Interviewer: The target is a thioredoxin-like fold domain-containing protein from Calditrichota: MFKPYGLDMEAVETKFSALKNEVKLIFFTRESQCIHCKEAKRLYERLASVTHKIKYEKYNFAINAEKDREYNVFAVPALAIIGAKDYGIRYYGYPHGTELNNFIDDLIYVSRAENKLAPKVMRKIQELQKETQLKIFISPVCPYSLSVAKLGLKLAVASDQIRVDIIDAMEFLEIAEKYHVRGIPMTVVNEENSFYGALDDEEYVDALLKLA

The starting nanobody is: QVQLVESGGGSVQAGGSLRLSCAASGSLINIAAYGWFRQAPGKEREGVAALLVSSGKTYYANSVKGRFTVSLDNAKNTVYLQMNSLKPEDTALYYCAAIELSPGGGGMSRMRFYWGQGTQVTVSA

Folding the sequences together gives this model.
Amino acid sequence: MFKPYGLDMEAVETKFSALKNEVKLIFFTRESQCIHCKEAKRLYERLASVTHKIKYEKYNFAINAEKDREYNVFAVPALAIIGAKDYGIRYYGYPHGTELNNFIDDLIYVSRAENKLAPKVMRKIQELQKETQLKIFISPVCPYSLSVAKLGLKLAVASDQIRVDIIDAMEFLEIAEKYHVRGIPMTVVNEENSFYGALDDEEYVDALLKLA
Amino acid sequence: QVQLVESGGGSVQAGGSLRLSCAASGSLINIAAYGWFRQAPGKEREGVAALLVSSGKTYYANSVKGRFTVSLDNAKNTVYLQMNSLKPEDTALYYCAAIELSPGGGGMSRMRFYWGQGTQVTVSA
């Protein structure tokens, strides 16, 4: 019987047959202050147990401060998702509920690193010649925001110039307030400028290029 | 639309306890989370605790770890912050916040913060 709130590990094992390159899950946490860290740790360890192509490491934020700096992690819980190389993908939050299937698909995308962006979108992103950091504020109850997070992940894989922080705004209310998040999804470009909404791929890249 | 009224602040000695209350009223159907924030004189407002309405999941700032507990009474639409083992560093104006997520146009959910007026907590050495 399928449970709506849990992973079907048989289905996950089947999906993981599509993995190509090794994916490393580097989890940043703090003891006792991260209510979902035990659950997140259990999830990531379980995924790593299914296949040799998923690796798992854990660091204690601030105690392993050199690792926080190496991976550019500024809050916890956080996950660095590393494929054949570090594409600059960071997730702030804990995937749960319907997000879990999207998360599994994201791991497969990073593992394969095969461009799924339309040629016109790729040509536009090639215009980007400047290091670009995206912060994408999402909510698990807003499906539009999850599709923008997936686009951000695809852009990071496609361009060495793009790094992306995907941030669960409900889990990180203080950060959301500090960035004046007034809508979900919200994309912040290089800590300076922002735009709202689940734009289509081409429109999103146009907005990004205008602000970068 | 959403109104928040804090109460329960006051003066206590170090090591004491206080319980803050935040009565929420108005249109609460789209409130996704409640939070407690505080602002000490000369400092930026900081997050203290948060609670997600749908799951009951809670989050706490490192500085209040193990001493503060946030809870929600759905029947009364009242959010509580139980503060134990209080320290002088906890002296601040404490604000309740409600976070609304509602449908917006153009593939967006509108996120709005509603704030109470604050209640003062003073902890003497």

Designer: All structures here are modelled, so every effect on binding is a prediction rather than a measurement.

Interviewer: Numbering sequentially along each chain, what does the binder mutation Ala50Val do to affinity?

Designer: It leaves predicted affinity about the same. In CDR2, alanine only grazes target Leu173, while valine rests against it. That brings no clear benefit, so the start remains the running best.

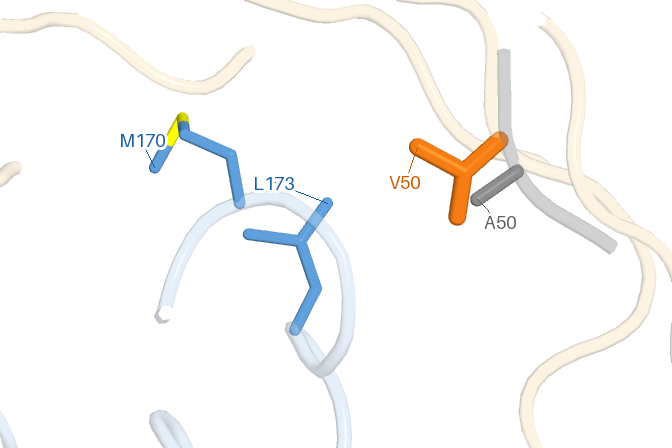
Ala50Val near target Met170 and Leu173, with the old side chain gray, the new one orange and target residues blue. These views use one predicted model apiece and draw its polar contacts as dashes; the text follows the consensus of the predictions, so the two can differ.

Interviewer: What consequence does Tyr59Phe have for binding?

Designer: Essentially none is predicted, so tyrosine stays. Either ring at this framework position lies against target His36 and Glu171, suggesting that the hydroxyl adds little.

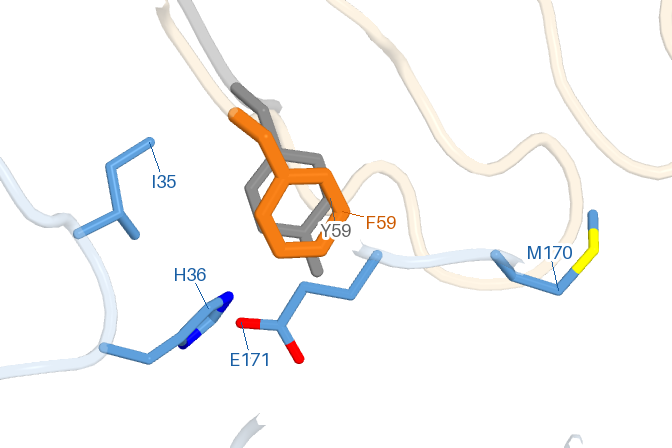
Tyr59Phe near target Ile35, His36, Met170 and Glu171.

Interviewer: With Lys57Arg and Leu101Gly, is binding tightened or loosened?

Designer: Greatly loosened, the prediction says. Lys57 in CDR2 contacts target His36, and Leu101 in CDR3 contacts target Met170, but the variant cannot be placed reliably. Glycine may cost hydrophobic packing and make the loop floppier, though arginine could also be responsible.

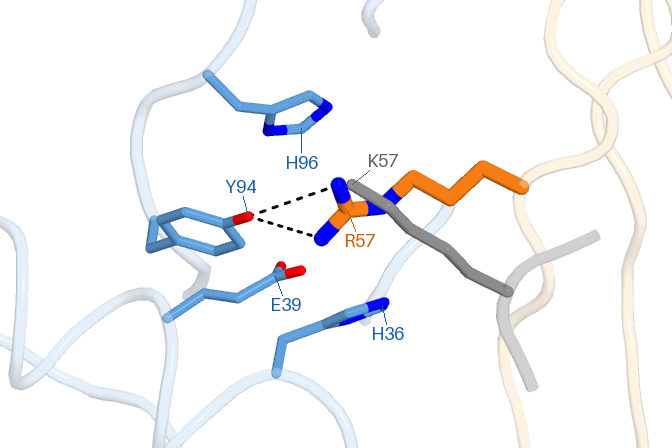
Lys57Arg near target His36, Glu39, Tyr94 and His96.

Interviewer: What do Lys57Thr, Gly107Leu and Phe113Leu do to affinity?

Designer: They are predicted to reduce it. In the running best, Lys57 touches target His36, Gly107 makes a backbone hydrogen bond with target Ala198, and Phe113 leans on target Glu177. The variant's placement is uncertain, so contacts cannot single out a cause.

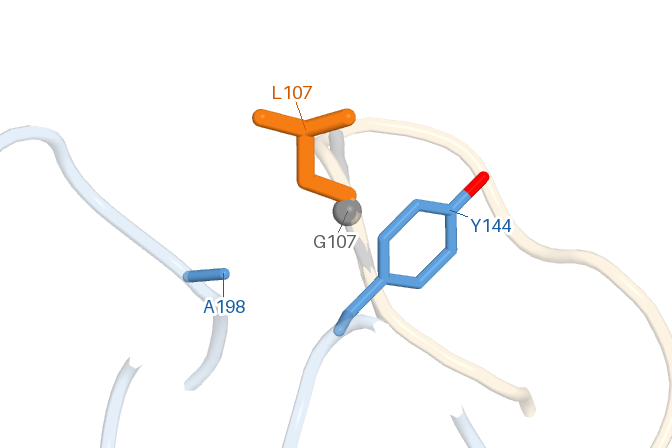
Gly107Leu near target Tyr144 and Ala198.

Interviewer: What follows from Gly107Tyr alone?

Designer: Predicted binding is about unchanged, and glycine stays. This CDR3 tyrosine keeps the backbone bond to target Ala198 and adds packing against target Tyr144 and Ala198. The backbone of binder Thr58 also bonds to target His36. Why these additions bring no gain is unclear.

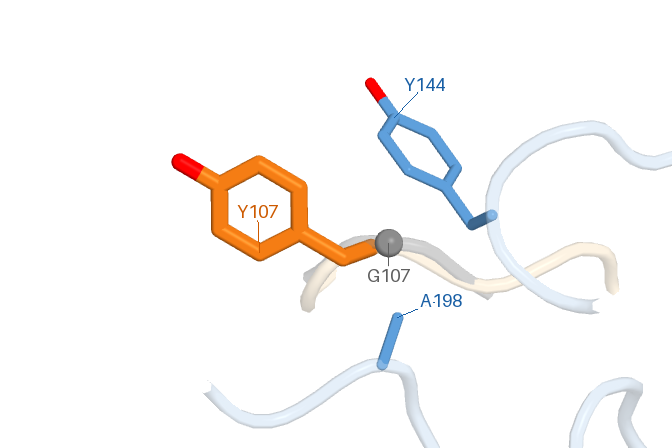
Gly107Tyr near target Tyr144 and Ala198.

Interviewer: Do Leu52Asp, Ile99Tyr and Ser109Gly tighten or loosen binding?

Designer: They loosen modelled binding sharply. Leu52 and Ile99 originally cover target Met170, with Ile99 also reaching target Leu173, while Ser109 touches target Cys142 and pairs backbones with target Ile184. No dependable complex emerges for the variant. Charge beside a hydrophobic patch, extra bulk or a more flexible loop could each contribute.

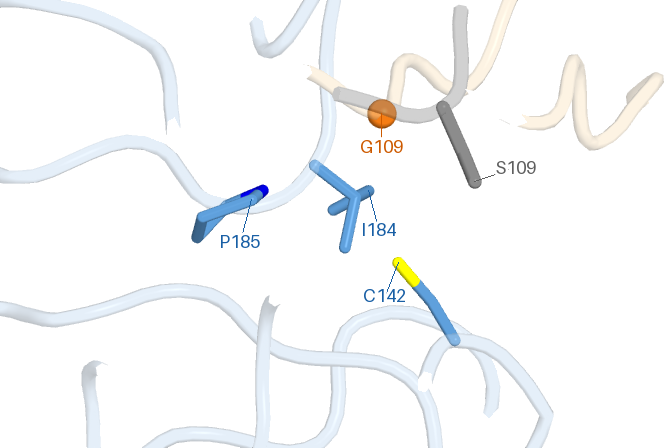
Ser109Gly, laid onto the earlier design's pose, near target Cys142, Ile184 and Pro185.

Interviewer: What does Ala33Val do to affinity?

Designer: It reduces predicted affinity. This CDR1 alanine just brushes target Leu173. Valine branches close to the backbone and may fit awkwardly, but without a trustworthy structure that is conjecture.

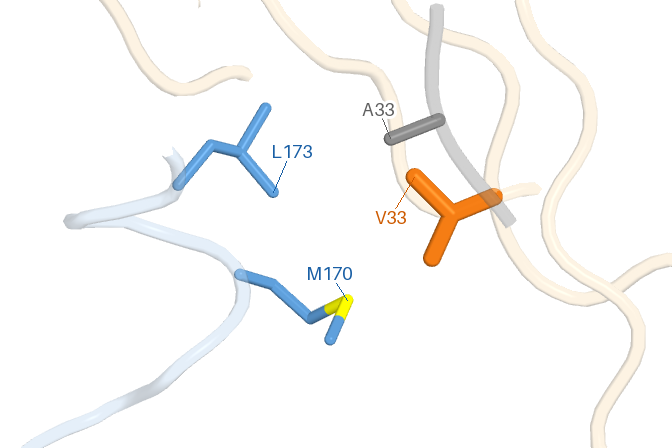
Ala33Val near target Met170 and Leu173.

Interviewer: What consequence do Ile99Val and Met111Tyr have?

Designer: Predicted binding becomes stronger, making this the running best. Both sit in CDR3. Val99 still contacts target Met170 and Leu173. Tyr111 retains methionine's contacts, including the backbone bond to target Arg182, adds target Ala176 and Gly183, and hydrogen-bonds to the backbone of target Ala169. A ring with a polar tip plausibly fills this pocket better, although the two mutations share the credit.

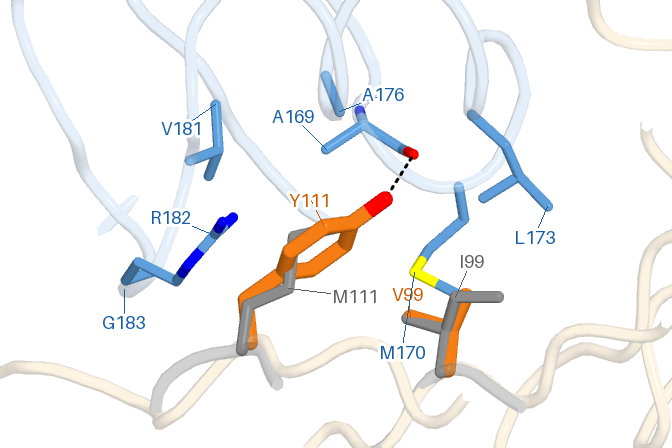
Met111Tyr and Ile99Val near target Ala169, Met170, Leu173, Ala176 and Arg182.

Interviewer: With Ser109Tyr, is binding tightened or loosened?

Designer: Tightened, by the look of the prediction, and it carries forward. Tyr109 preserves the backbone pairing with target Ile184, lies against target Val141 and Cys142, and hydrogen-bonds to the backbone of Val141. Its longer reach probably helps. Elsewhere, binder Met108 gains contact with target Gly197, while binder Gly107 loses its backbone bond.

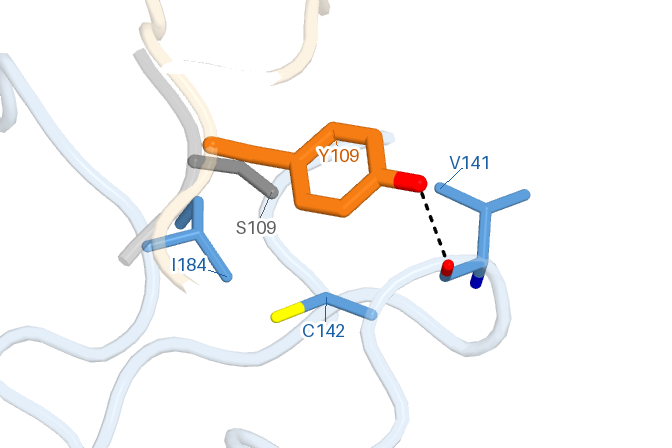
Ser109Tyr near target Val141, Cys142 and Ile184.

Interviewer: What does Tyr111Trp do to affinity?

Designer: It greatly reduces predicted affinity. Tryptophan reaches target Leu173 but loses the hydrogen bond to target Ala169. Other contacts shift too: target Met170 loses binder Val99 and gains binder Ala32. The larger ring may disturb how the loop sits.

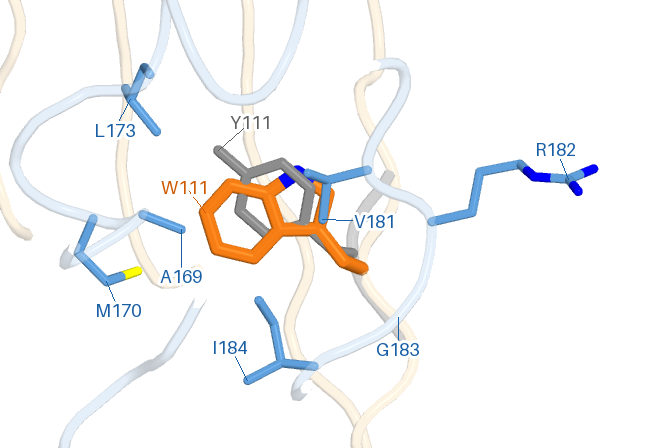
Tyr111Trp near target Ala169, Met170, Leu173, Arg182 and Ile184.

Interviewer: What happens to binding with Lys57Ala, Ala97Val and Phe113Ile?

Designer: It is predicted to strengthen, and all three join the running best. Ala57 gives up target His36, Val97 in CDR3 gains target Leu173, and Ile113 keeps the contacts with target Leu173 and Glu177. Binder Arg45 now forms a salt bridge with target Glu174, which loses binder Phe37 and Gly47. Binder Trp115 hydrogen-bonds to target Glu177, and binder Leu52 slips off target Met170. Better cover of the hydrophobic leucine and the new polar pairs may help, but no mutation is isolated.

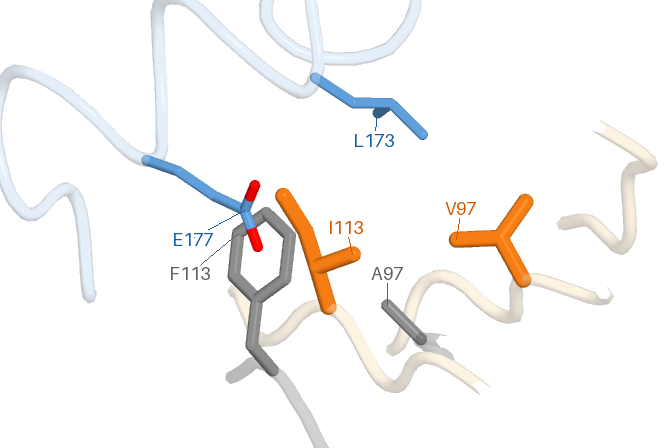
Phe113Ile and Ala97Val near target Leu173 and Glu177.

Interviewer: Do Ala33Leu, Leu101Met and Tyr111Asp tighten or loosen binding?

Designer: They loosen it greatly in the prediction. Beforehand, Ala33 skims target Met170, Leu101 contacts target Val141 and Met170, and Tyr111 fills its pocket. Afterwards, the binder's position is unresolved. Burying aspartate among largely nonpolar side chains is a plausible penalty, though the other mutations may matter.

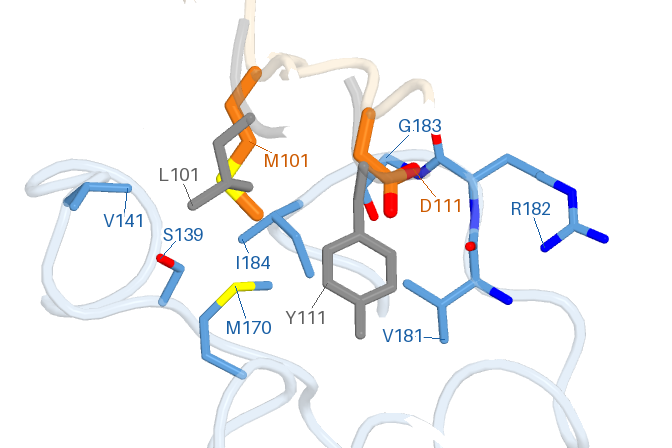
Tyr111Asp and Leu101Met near target Val141, Met170, Val181 and Ile184.

Interviewer: What does Ala33Gln do to affinity?

Designer: It raises predicted affinity and is kept. Where alanine hardly reaches target Met170, glutamine packs against it and hydrogen-bonds to its backbone. A flexible side chain ending in an amide seems to suit this spot, offering a bond that valine and leucine cannot.

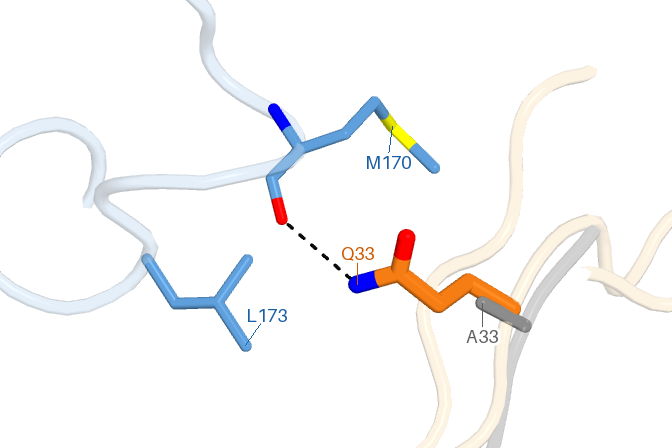
Ala33Gln near target Met170 and Leu173.

Interviewer: What consequence do Val97Ala and Tyr111Leu have?

Designer: Predicted binding becomes weaker. Ala97 scarcely reaches target Leu173. Leu111 keeps the backbone bond to target Arg182 and packing with target Ile184, but loses tyrosine's other contacts. Both smaller side chains probably leave gaps, and their effects cannot be separated.

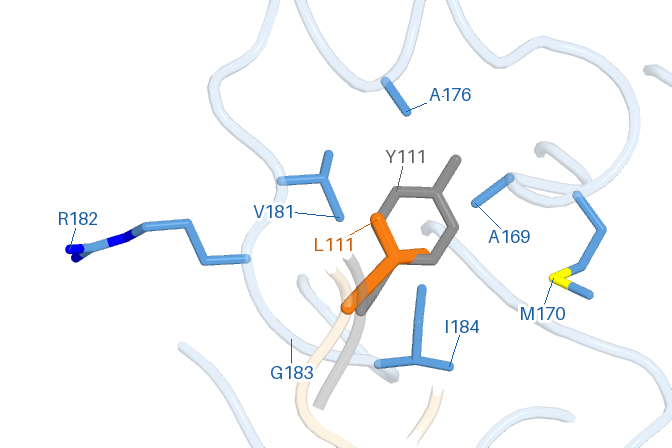
Tyr111Leu near target Ala169, Ala176, Val181, Arg182 and Ile184.

Interviewer: With Tyr111Pro, is binding tightened or loosened?

Designer: It is predicted to be far looser. No reliable arrangement emerges, so the reason is inferred. Proline lacks both the aromatic ring that fills the pocket and the backbone NH that pairing with target Arg182 may need.

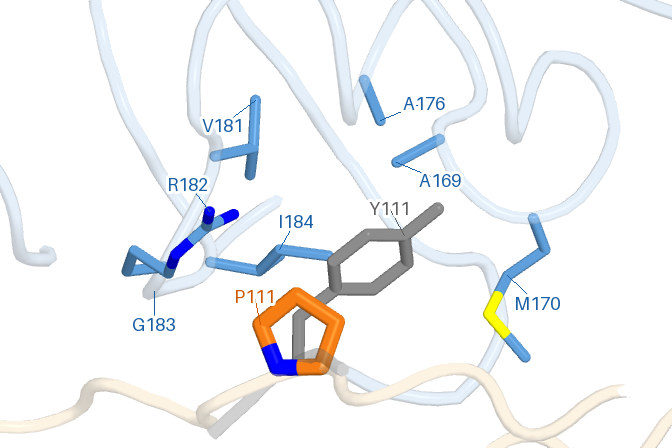
Tyr111Pro near target Ala169, Val181, Arg182 and Ile184.

Interviewer: What does Arg112Lys do to affinity?

Designer: It leaves predicted affinity roughly where it is, so arginine stays. This CDR3 arginine sits near target Arg182, another positive charge, while lysine makes no lasting contact. Lysine is also positive, so any relief from repulsion may be small.

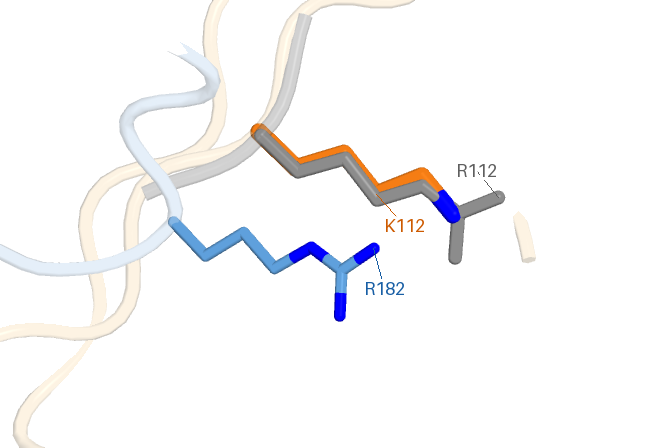
Arg112Lys near target Arg182.

Interviewer: What consequence do Leu52Glu and Tyr111Phe have?

Designer: Little or none is predicted, and neither is adopted. Glu52 hydrogen-bonds to target His96, which leucine only brushes. Phe111 loses the hydrogen bond to target Ala169 but keeps the ring's packing and adds target Met170. Binder Gly107 regains its backbone bond, and binder Tyr109 reaches target Tyr144. The ring may matter more than the hydroxyl, or the gains may offset its loss.

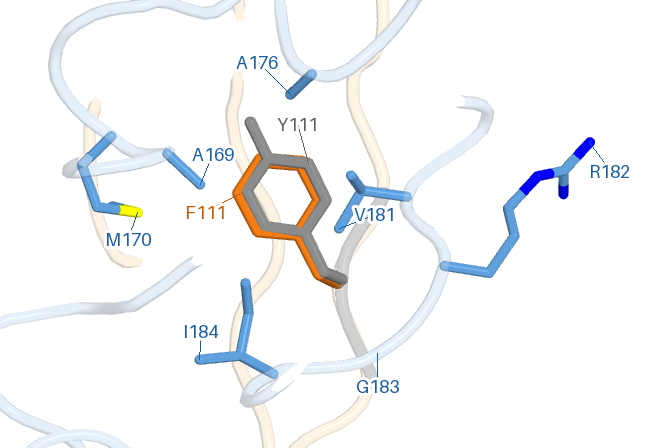
Tyr111Phe near target Ala169, Met170, Ala176, Val181 and Ile184.

Interviewer: Which design is best overall?

Designer: The one carrying Ala33Gln, Lys57Ala, Ala97Val, Ile99Val, Ser109Tyr, Met111Tyr and Phe113Ile, which is predicted to bind far better than the start: QVQLVESGGGSVQAGGSLRLSCAASGSLINIAQYGWFRQAPGKEREGVAALLVSSGATYYANSVKGRFTVSLDNAKNTVYLQMNSLKPEDTALYYCVAVELSPGGGGMYRYRIYWGQGTQVTVSA

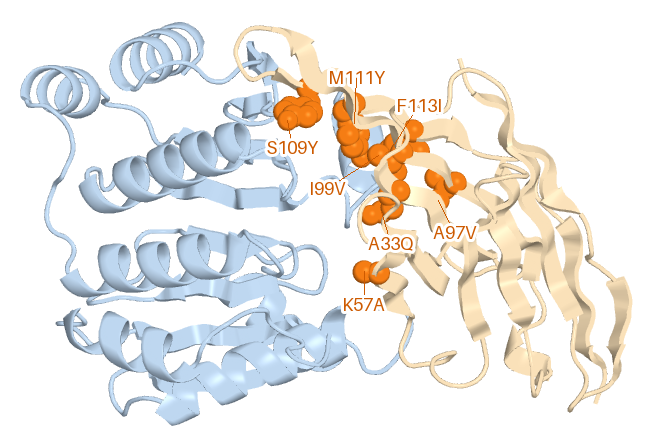
The final complex, with the target pale blue, the binder pale orange and side chains that differ from the start as orange spheres.

Interviewer: What does this target want from a binder?

Designer: The predictions favor a CDR3 whose positions 109 and 111 pair backbones with target Ile184 and Arg182. Tyrosine suits both, with phenylalanine possibly tolerated at 111. They also favor compact hydrophobic side chains at binder 97, 99 and 113 around target Leu173, and glutamine at binder 33 to reach the backbone of target Met170. Binder Leu101 and Met108 extend the nonpolar contact, while framework Arg45 and Trp115 provide partners for target Glu174 and Glu177.

They argue most directly against tryptophan or proline at binder 111 and valine at 33. Aspartate or leucine at 111, and glycine at 101 or 109, also look risky, though that evidence comes only from combined mutations.